Substitutions in a nanobody against a Neisseriaceae DNA-binding protein

A tyrosine on one of the target's strands lay at the centre of this site, met by a trio of isoleucines from the starting nanobody.

The target, a DNA-binding protein from Neisseriaceae: MKNKNMKKHITDLRNALYNHDLTVASEEDSPAFPAMWTLSHPYFTLPMTIAFYNVNDISVIPLHESFGCYLMEQPEISLYFTKTNRHSWQRDLTVFIKTLMQYIHSTEAKRDKVVRKDI

The starting nanobody: EVQLVESGGGLVEAGGSLRLSCVASGLTRRIPLMAWFRQVPGQEREFVSHIIWFIGFTYYADSVKGRFTISRDNAKNAMYLQMNELKPDDTAVYYCAANTFIPSGTTRPEEYRFWGQGTQVTVSS

Predicted complex (target, then binder):
Amino acid sequence: MKNKNMKKHITDLRNALYNHDLTVASEEDSPAFPAMWTLSHPYFTLPMTIAFYNVNDISVIPLHESFGCYLMEQPEISLYFTKTNRHSWQRDLTVFIKTLMQYIHSTEAKRDKVVRKDI
Amino acid sequence: EVQLVESGGGLVEAGGSLRLSCVASGLTRRIPLMAWFRQVPGQEREFVSHIIWFIGFTYYADSVKGRFTISRDNAKNAMYLQMNELKPDDTAVYYCAANTFIPSGTTRPEEYRFWGQGTQVTVSS
Repeated sequence: MKNKNMKKHITDLRNALYNHDLTVASEEDSPAFPAMWTLSHPYFTLPMTIAFYNVNDISVIPLHESFGCYLMEQPEISLYFTKTNRHSWQRDLTVFIKTLMQYIHSTEAKRDKVVRKDI
Repeated sequence: EVQLVESGGGLVEAGGSLRLSCVASGLTRRIPLMAWFRQVPGQEREFVSHIIWFIGFTYYADSVKGRFTISRDNAKNAMYLQMNELKPDDTAVYYCAANTFIPSGTTRPEEYRFWGQGTQVTVSS
């Protein structure tokens, strides 16, 4: 089992997801931060995968000081942390979660509409 | 299928400037990573610059940093490379590349799924 030495902001993200019934069902790790999270929800079964990446050049800025992530299924749903945006982190996280939940709900609504049509 | 088309290459004198464009077309995929590479005949493709599309963050090879600027236009689905203070060593075929995810090795050409045809840049002394 890999060491879960996660940074505060990655922990904030995990907790924010959990508060909306989204749990990390499986994860792949890298030395500095998660490589990928597969999410699970008690009611929604659509695929939900958060991919993590290094926002800055690894040779210049240590990985543990910054990260980015996005939903692989819809990459414009994205979030990042760097030292330059730390003042807006909680707002950015809140917007990310809200946008993710809107995507989940709209995707479920489209699935219900398609399933109910006979043509 | 996503198609990448480069334009804007040509012949320019040393110290001059040139602007490359790359337009994505075809089946629209949400592309989080786009890049410029260049290649001199007989050598492997060399990383030039990339942009993380949705957040607009940019990275540059040391050899071009401060002289080249990568940018994007979301409305036109286009990426640009502004090349200033050009040197004869910048002579190469320039390629636009894209990927459907952001790998840990964003400077390696084997990590990119989609490629354009290339556009020649020649810098005369």

Both chains are numbered sequentially, with no antibody scheme. All structures and binding outcomes here were computed, and none was checked by experiment.

That tyrosine, Y53, touched binder I52 and I55 in CDR2 and I102 in CDR3. Nearby, binder F57 lay against target V55, Y80 and T82, while binder R30 and F54 covered target P75 and E76.

The first variant was I55L+Y59R, both in CDR2. I55 had rested on target Y53 and Y80, while Y59 had no consistent partner. Under this pair, predicted affinity went down sharply. No reliable pose emerged, leaving it unclear which substitution was responsible.

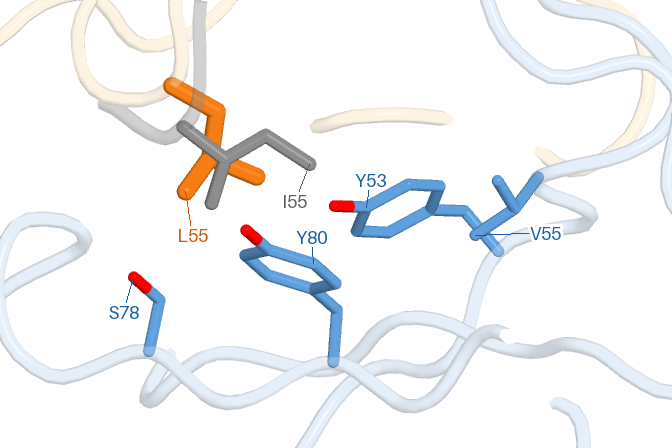
I55L beside target Y53, V55, S78 and Y80, with the old side chain gray, the new one orange and target residues blue. Dashes in these pictures mark polar contacts in a single prediction; the description keeps to bonds found in a majority of the models.

R30K changed a CDR1 arginine that lay against target P75 and formed a salt bridge with E76. It seemed to leave predicted affinity higher, and was carried forward. Lysine kept the salt bridge but left P75, which binder P32 now touched. Perhaps the slimmer cation let the loop settle closer.

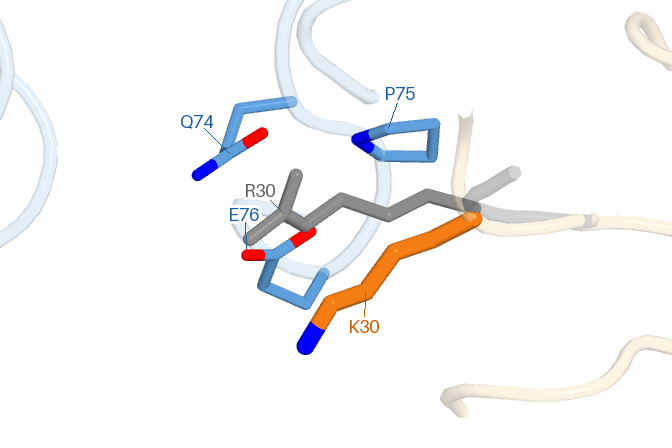
R30K with target Q74, P75 and E76.

I52M+I55H replaced two isoleucines on target Y53, with I55 by now also reaching V55 and Y80. It yielded a binder predicted to grip far less firmly than the best design so far. M52 stayed on Y53, and H55 touched Y80 and hydrogen-bonded to S78, but H55 left Y53 and V55, and binder P32 lost P75. The new polar contact probably could not repay the lost hydrophobic packing.

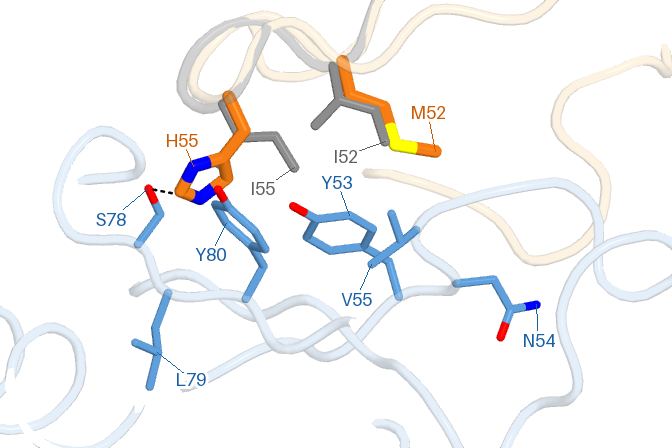
I52M+I55H with target Y53, V55, S78 and Y80.

In H50A+F101L, the CDR2 histidine had no regular target contact, and the CDR3 phenylalanine only grazed target Y70 and M72. Predicted affinity went up, and both substitutions were kept. The pose shifted, with A50 brushing target I58 and L101 lying against M36 and M72. Binder I55 left Y53, but Y59 now packed on target V55 and hydrogen-bonded to its backbone, and G105 made a backbone-to-backbone hydrogen bond with I58. Removing bulk may have let the binder approach this target loop, though neither substitution was tested alone.

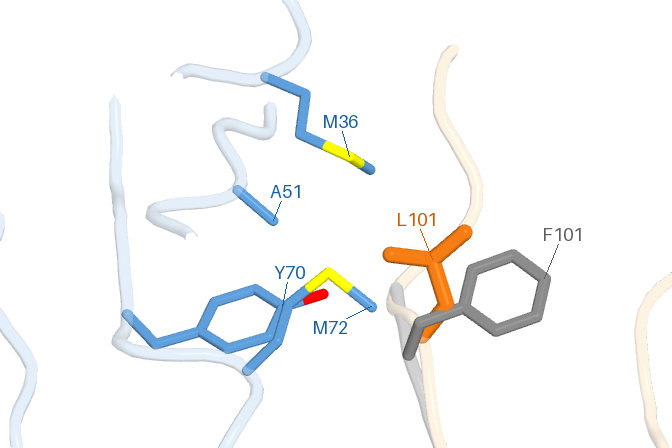
F101L with target M36, A51, Y70 and M72.

P32K+G105A altered the CDR1 proline on target P75 and the CDR3 glycine bonded to I58. It appeared to leave predicted affinity much lower. The complex could not be placed with confidence. Proline restrains a loop and glycine permits close backbone approach, so either loss could have mattered.

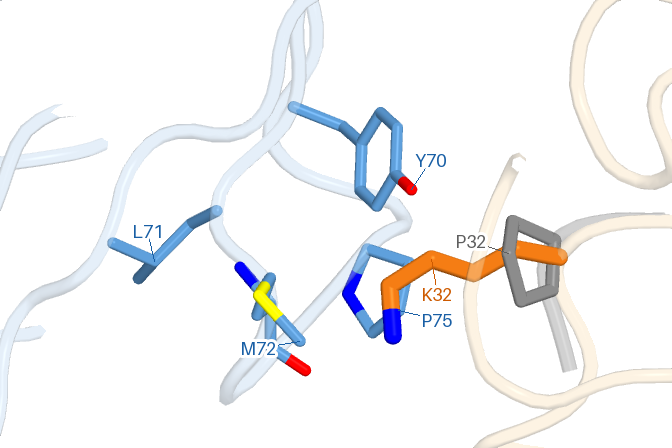
P32K, laid onto the earlier design's pose, with target Y70, M72 and P75.

R29F+Y59F paired a CDR1 arginine lacking a steady partner with the tyrosine that bonded to target V55 and lay along V55 to I58. The resulting binder was expected to hold the target far less firmly. F29 found no partner either, F59 kept only I58, and binder P32 lost P75. The missing hydroxyl is the likely cause, since it could have pinned the ring to the loop, although R29F may have contributed.

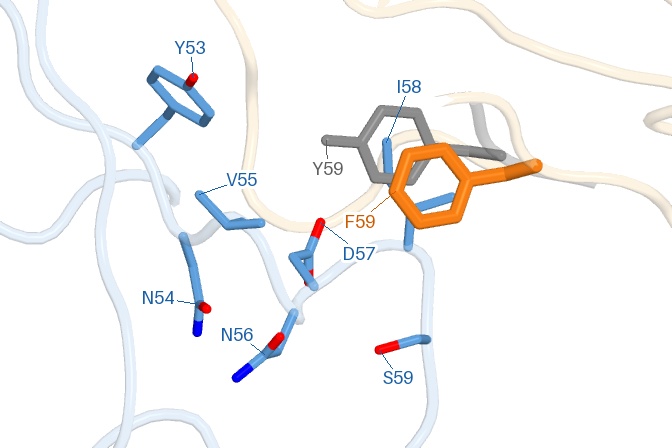
Y59F with target V55, N56, D57 and I58.

Y59I+G105W changed both residues that hydrogen-bonded to that loop's backbone, at target V55 and I58. Under these substitutions, computed affinity fell steeply. There was no dependable pose. Isoleucine cannot supply the tyrosine's hydrogen bond, and tryptophan probably crowded the place where the backbones met.

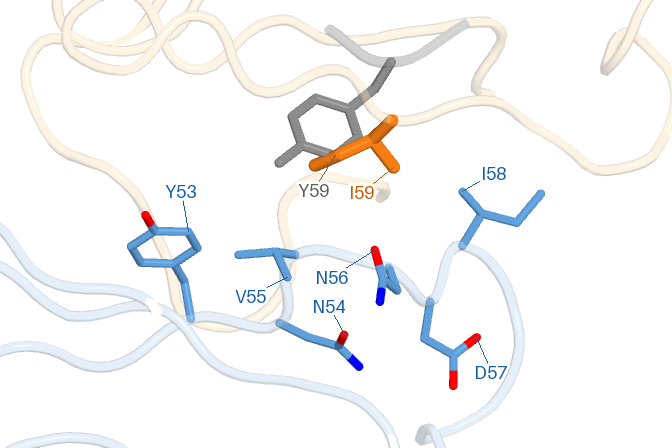
Y59I with target V55, N56, D57 and I58.

I102V shortened the CDR3 residue that packed against target Y53, I58 and Y70 and hydrogen-bonded to Y70 through its backbone. It apparently left predicted affinity far lower. Removing just one methylene was enough to lose a credible pose, suggesting that isoleucine closely filled the space between the tyrosines.

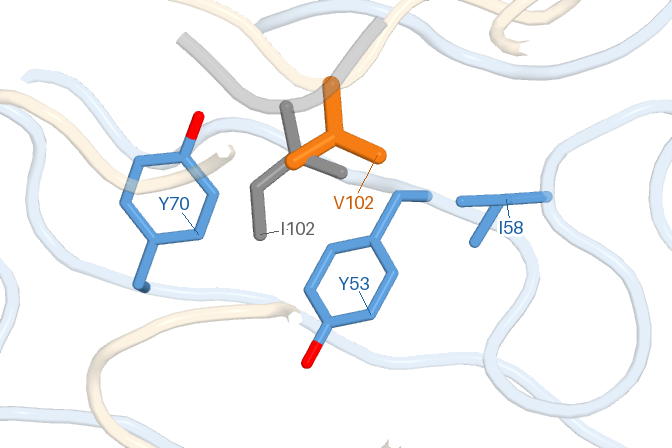
I102V with target Y53, I58 and Y70.

S104V replaced a CDR3 serine in glancing contact with target F52, I58 and P62. It gave a binder predicted to grip less firmly. Valine merely skimmed target I58 and S59, while binder T106 gained contact with I58. These contacts do not explain the decline.

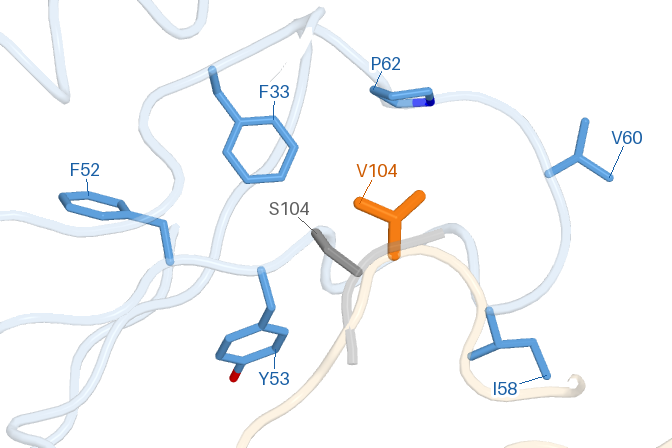
S104V with target F52, I58, V60 and P62.

I55L+L101F changed the isoleucine then resting on target Y80 and reverted the leucine on M36 and M72. Modelled affinity went up, making this the best design so far. L55 reached target S78 as well as Y80, while F101 again only grazed Y70 and M72. Leucine's different branching may have suited this strand, though the substitutions were not separated. Its acceptance here cast suspicion on Y59R in the first variant, albeit in a different background.

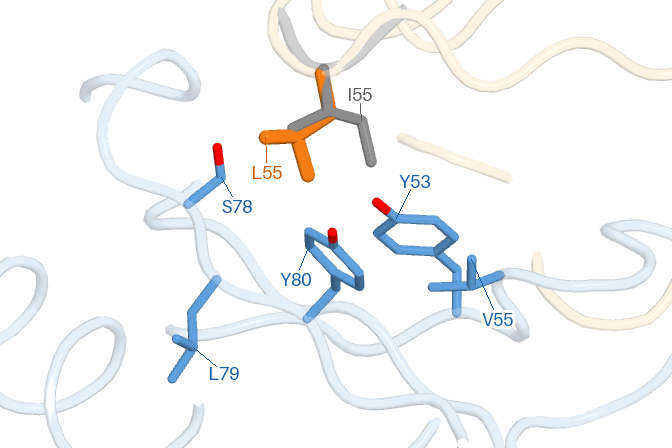
I55L with target Y53, S78, L79 and Y80.

R29H+I102A replaced an arginine that by now hydrogen-bonded to target Q74, and the isoleucine on Y53 and Y70. It seemed to leave predicted affinity much lower. No convincing complex formed in the model. Alanine removes more than valine did, which could alone account for this, so little was learned about H29.

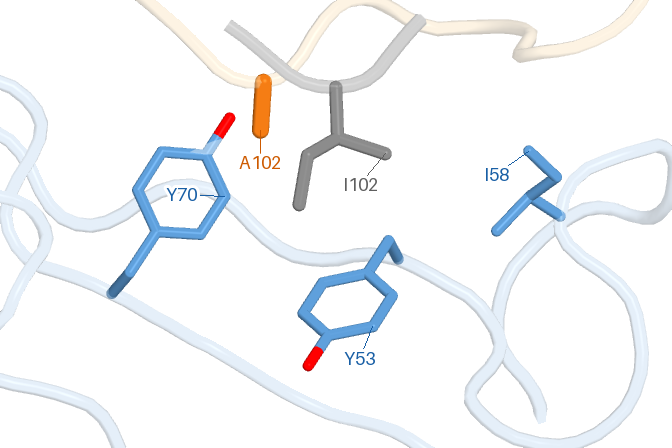
I102A, laid onto the earlier design's pose, with target Y53, I58 and Y70.

I52S+G105Y changed an isoleucine on target Y53 and the glycine bonded to I58. It produced a binder with a far weaker predicted grip. Its position on the target was unresolved. Serine would offer the aromatic ring little cover, and tyrosine might obstruct the backbone pairing.

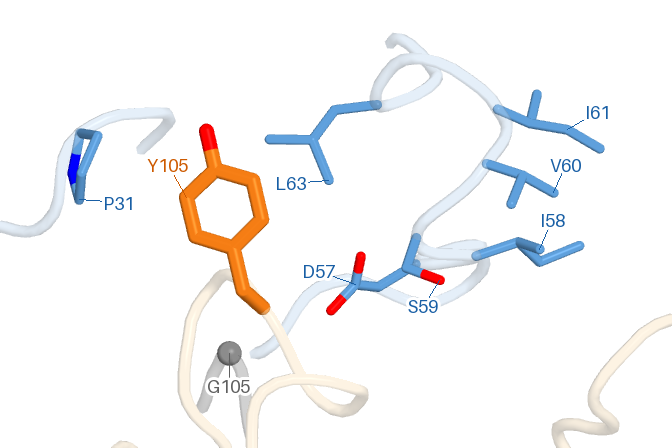
G105Y with target D57, I58, S59 and V60.

In F54V+Y59R, the CDR2 phenylalanine had covered target P75 and E76, and the tyrosine had spanned V55 to I58. Under this pair, expected affinity dropped heavily. As with the earlier Y59R variant, no trustworthy pose resulted. Arginine may be too flexible to stand in for the tyrosine, and valine too short to cover P75.

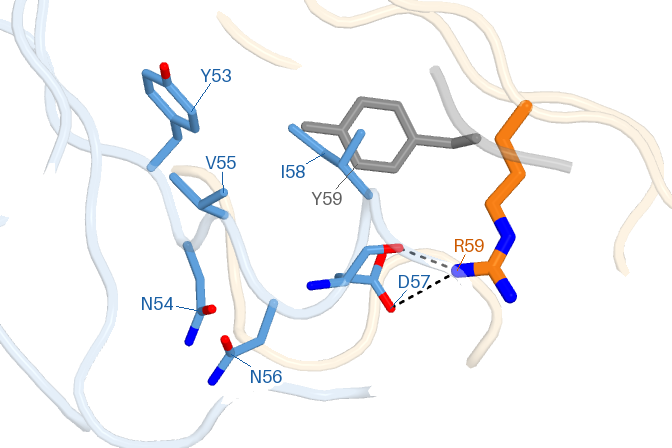
Y59R with target V55, N56, D57 and I58.

I52R+I102L replaced both isoleucines still on target Y53, the latter also contacting Y70. It appeared to leave computed affinity far lower. The binder had no well-defined placement. A charge may have been unwelcome on this hydrophobic patch, and leucine, despite matching isoleucine in size, may have had the wrong shape.

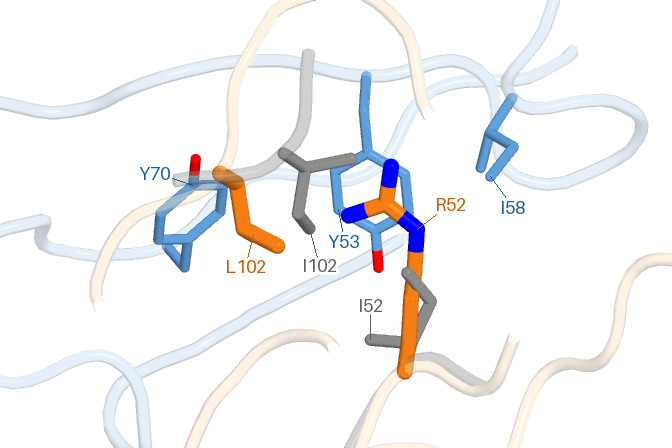
I52R+I102L, laid onto the earlier design's pose, with target Y53, I58 and Y70.

F54L+G105R changed the ring over target P75 and E76 and the glycine paired with I58. It yielded a binder predicted to hold far less firmly. The pose was again uncertain. Aromatic rings stack well on proline, and leucine may have been a poor substitute, but the loss of glycine could equally explain the result.

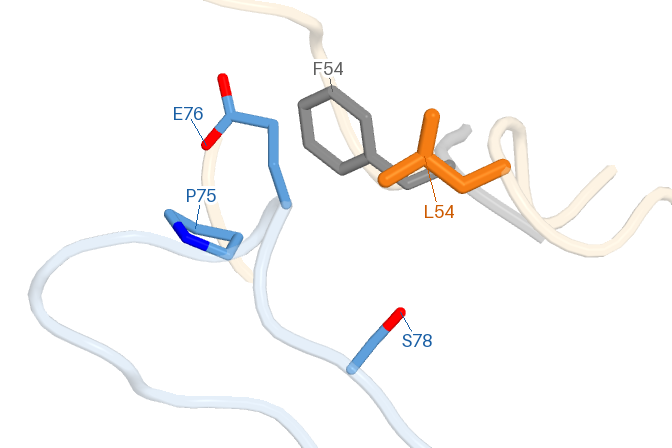
F54L with target P75, E76 and S78.

K30R+L55G reverted the lysine, now hydrogen-bonded to the backbone of target E73, and stripped away the leucine side chain on S78 and Y80. Predicted affinity went down markedly. R30 only brushed E73 and P75, and G55 scarcely reached Y53 and Y80. Losing both the hydrogen bond and the hydrophobic cover probably contributed.

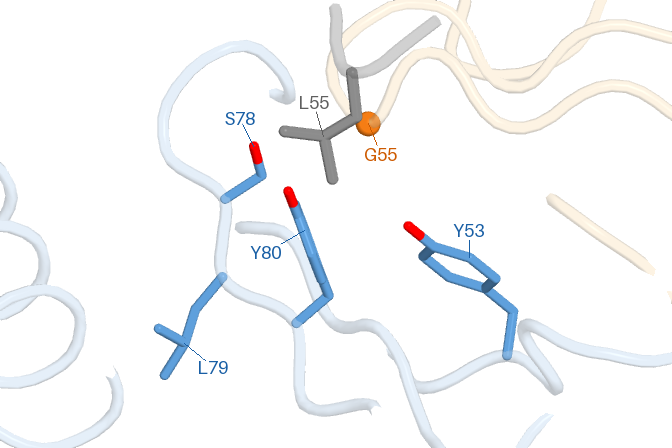
L55G with target Y53, S78, L79 and Y80.

The best design overall carried R30K+H50A+I55L. It had a confidently modelled interface and was predicted to bind far better than the starting nanobody.

Its sequence: EVQLVESGGGLVEAGGSLRLSCVASGLTRKIPLMAWFRQVPGQEREFVSAIIWFLGFTYYADSVKGRFTISRDNAKNAMYLQMNELKPDDTAVYYCAANTFIPSGTTRPEEYRFWGQGTQVTVSS

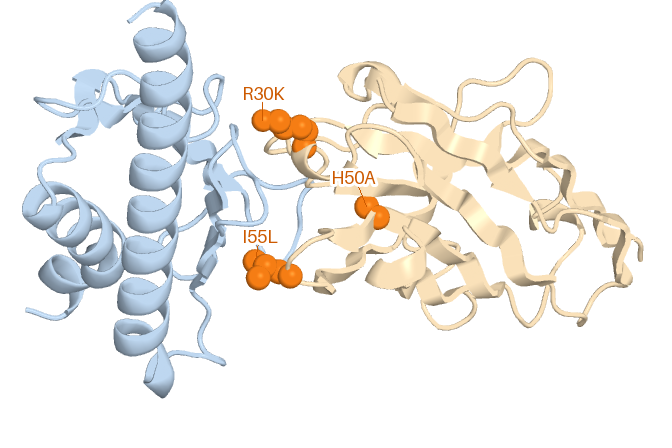
The whole final complex, with the target pale blue, the binder pale orange and side chains that differ from the start as orange spheres.

Against this target, the predictions favored well-fitted hydrophobic side chains on the strand tyrosines: binder I102 on Y53 and Y70, I52 on Y53, and L55 and F57 on Y80. The evidence was clearest for I102, where valine alone was very costly, while F57 was never varied.

Along the target loop from V55 to S59, they favored hydrogen bonds to the backbone from binder Y59 and G105, with T107 packing alongside. These bonds appeared with a small alanine at binder position 50 and survived the return of F101. On the target stretch from E73 to E76, they favored binder P32 and F54 against P75, lysine at 30 reaching E73, and R29 bonded to Q74.

The predictions argued against shrinking I102, putting valine at 104, placing polar or charged residues at 52, using histidine or glycine at 55, replacing P32, F54 or Y59, and adding any side chain at 105. Apart from I102V and S104V, those warnings came from paired substitutions, so each position's share remains an inference.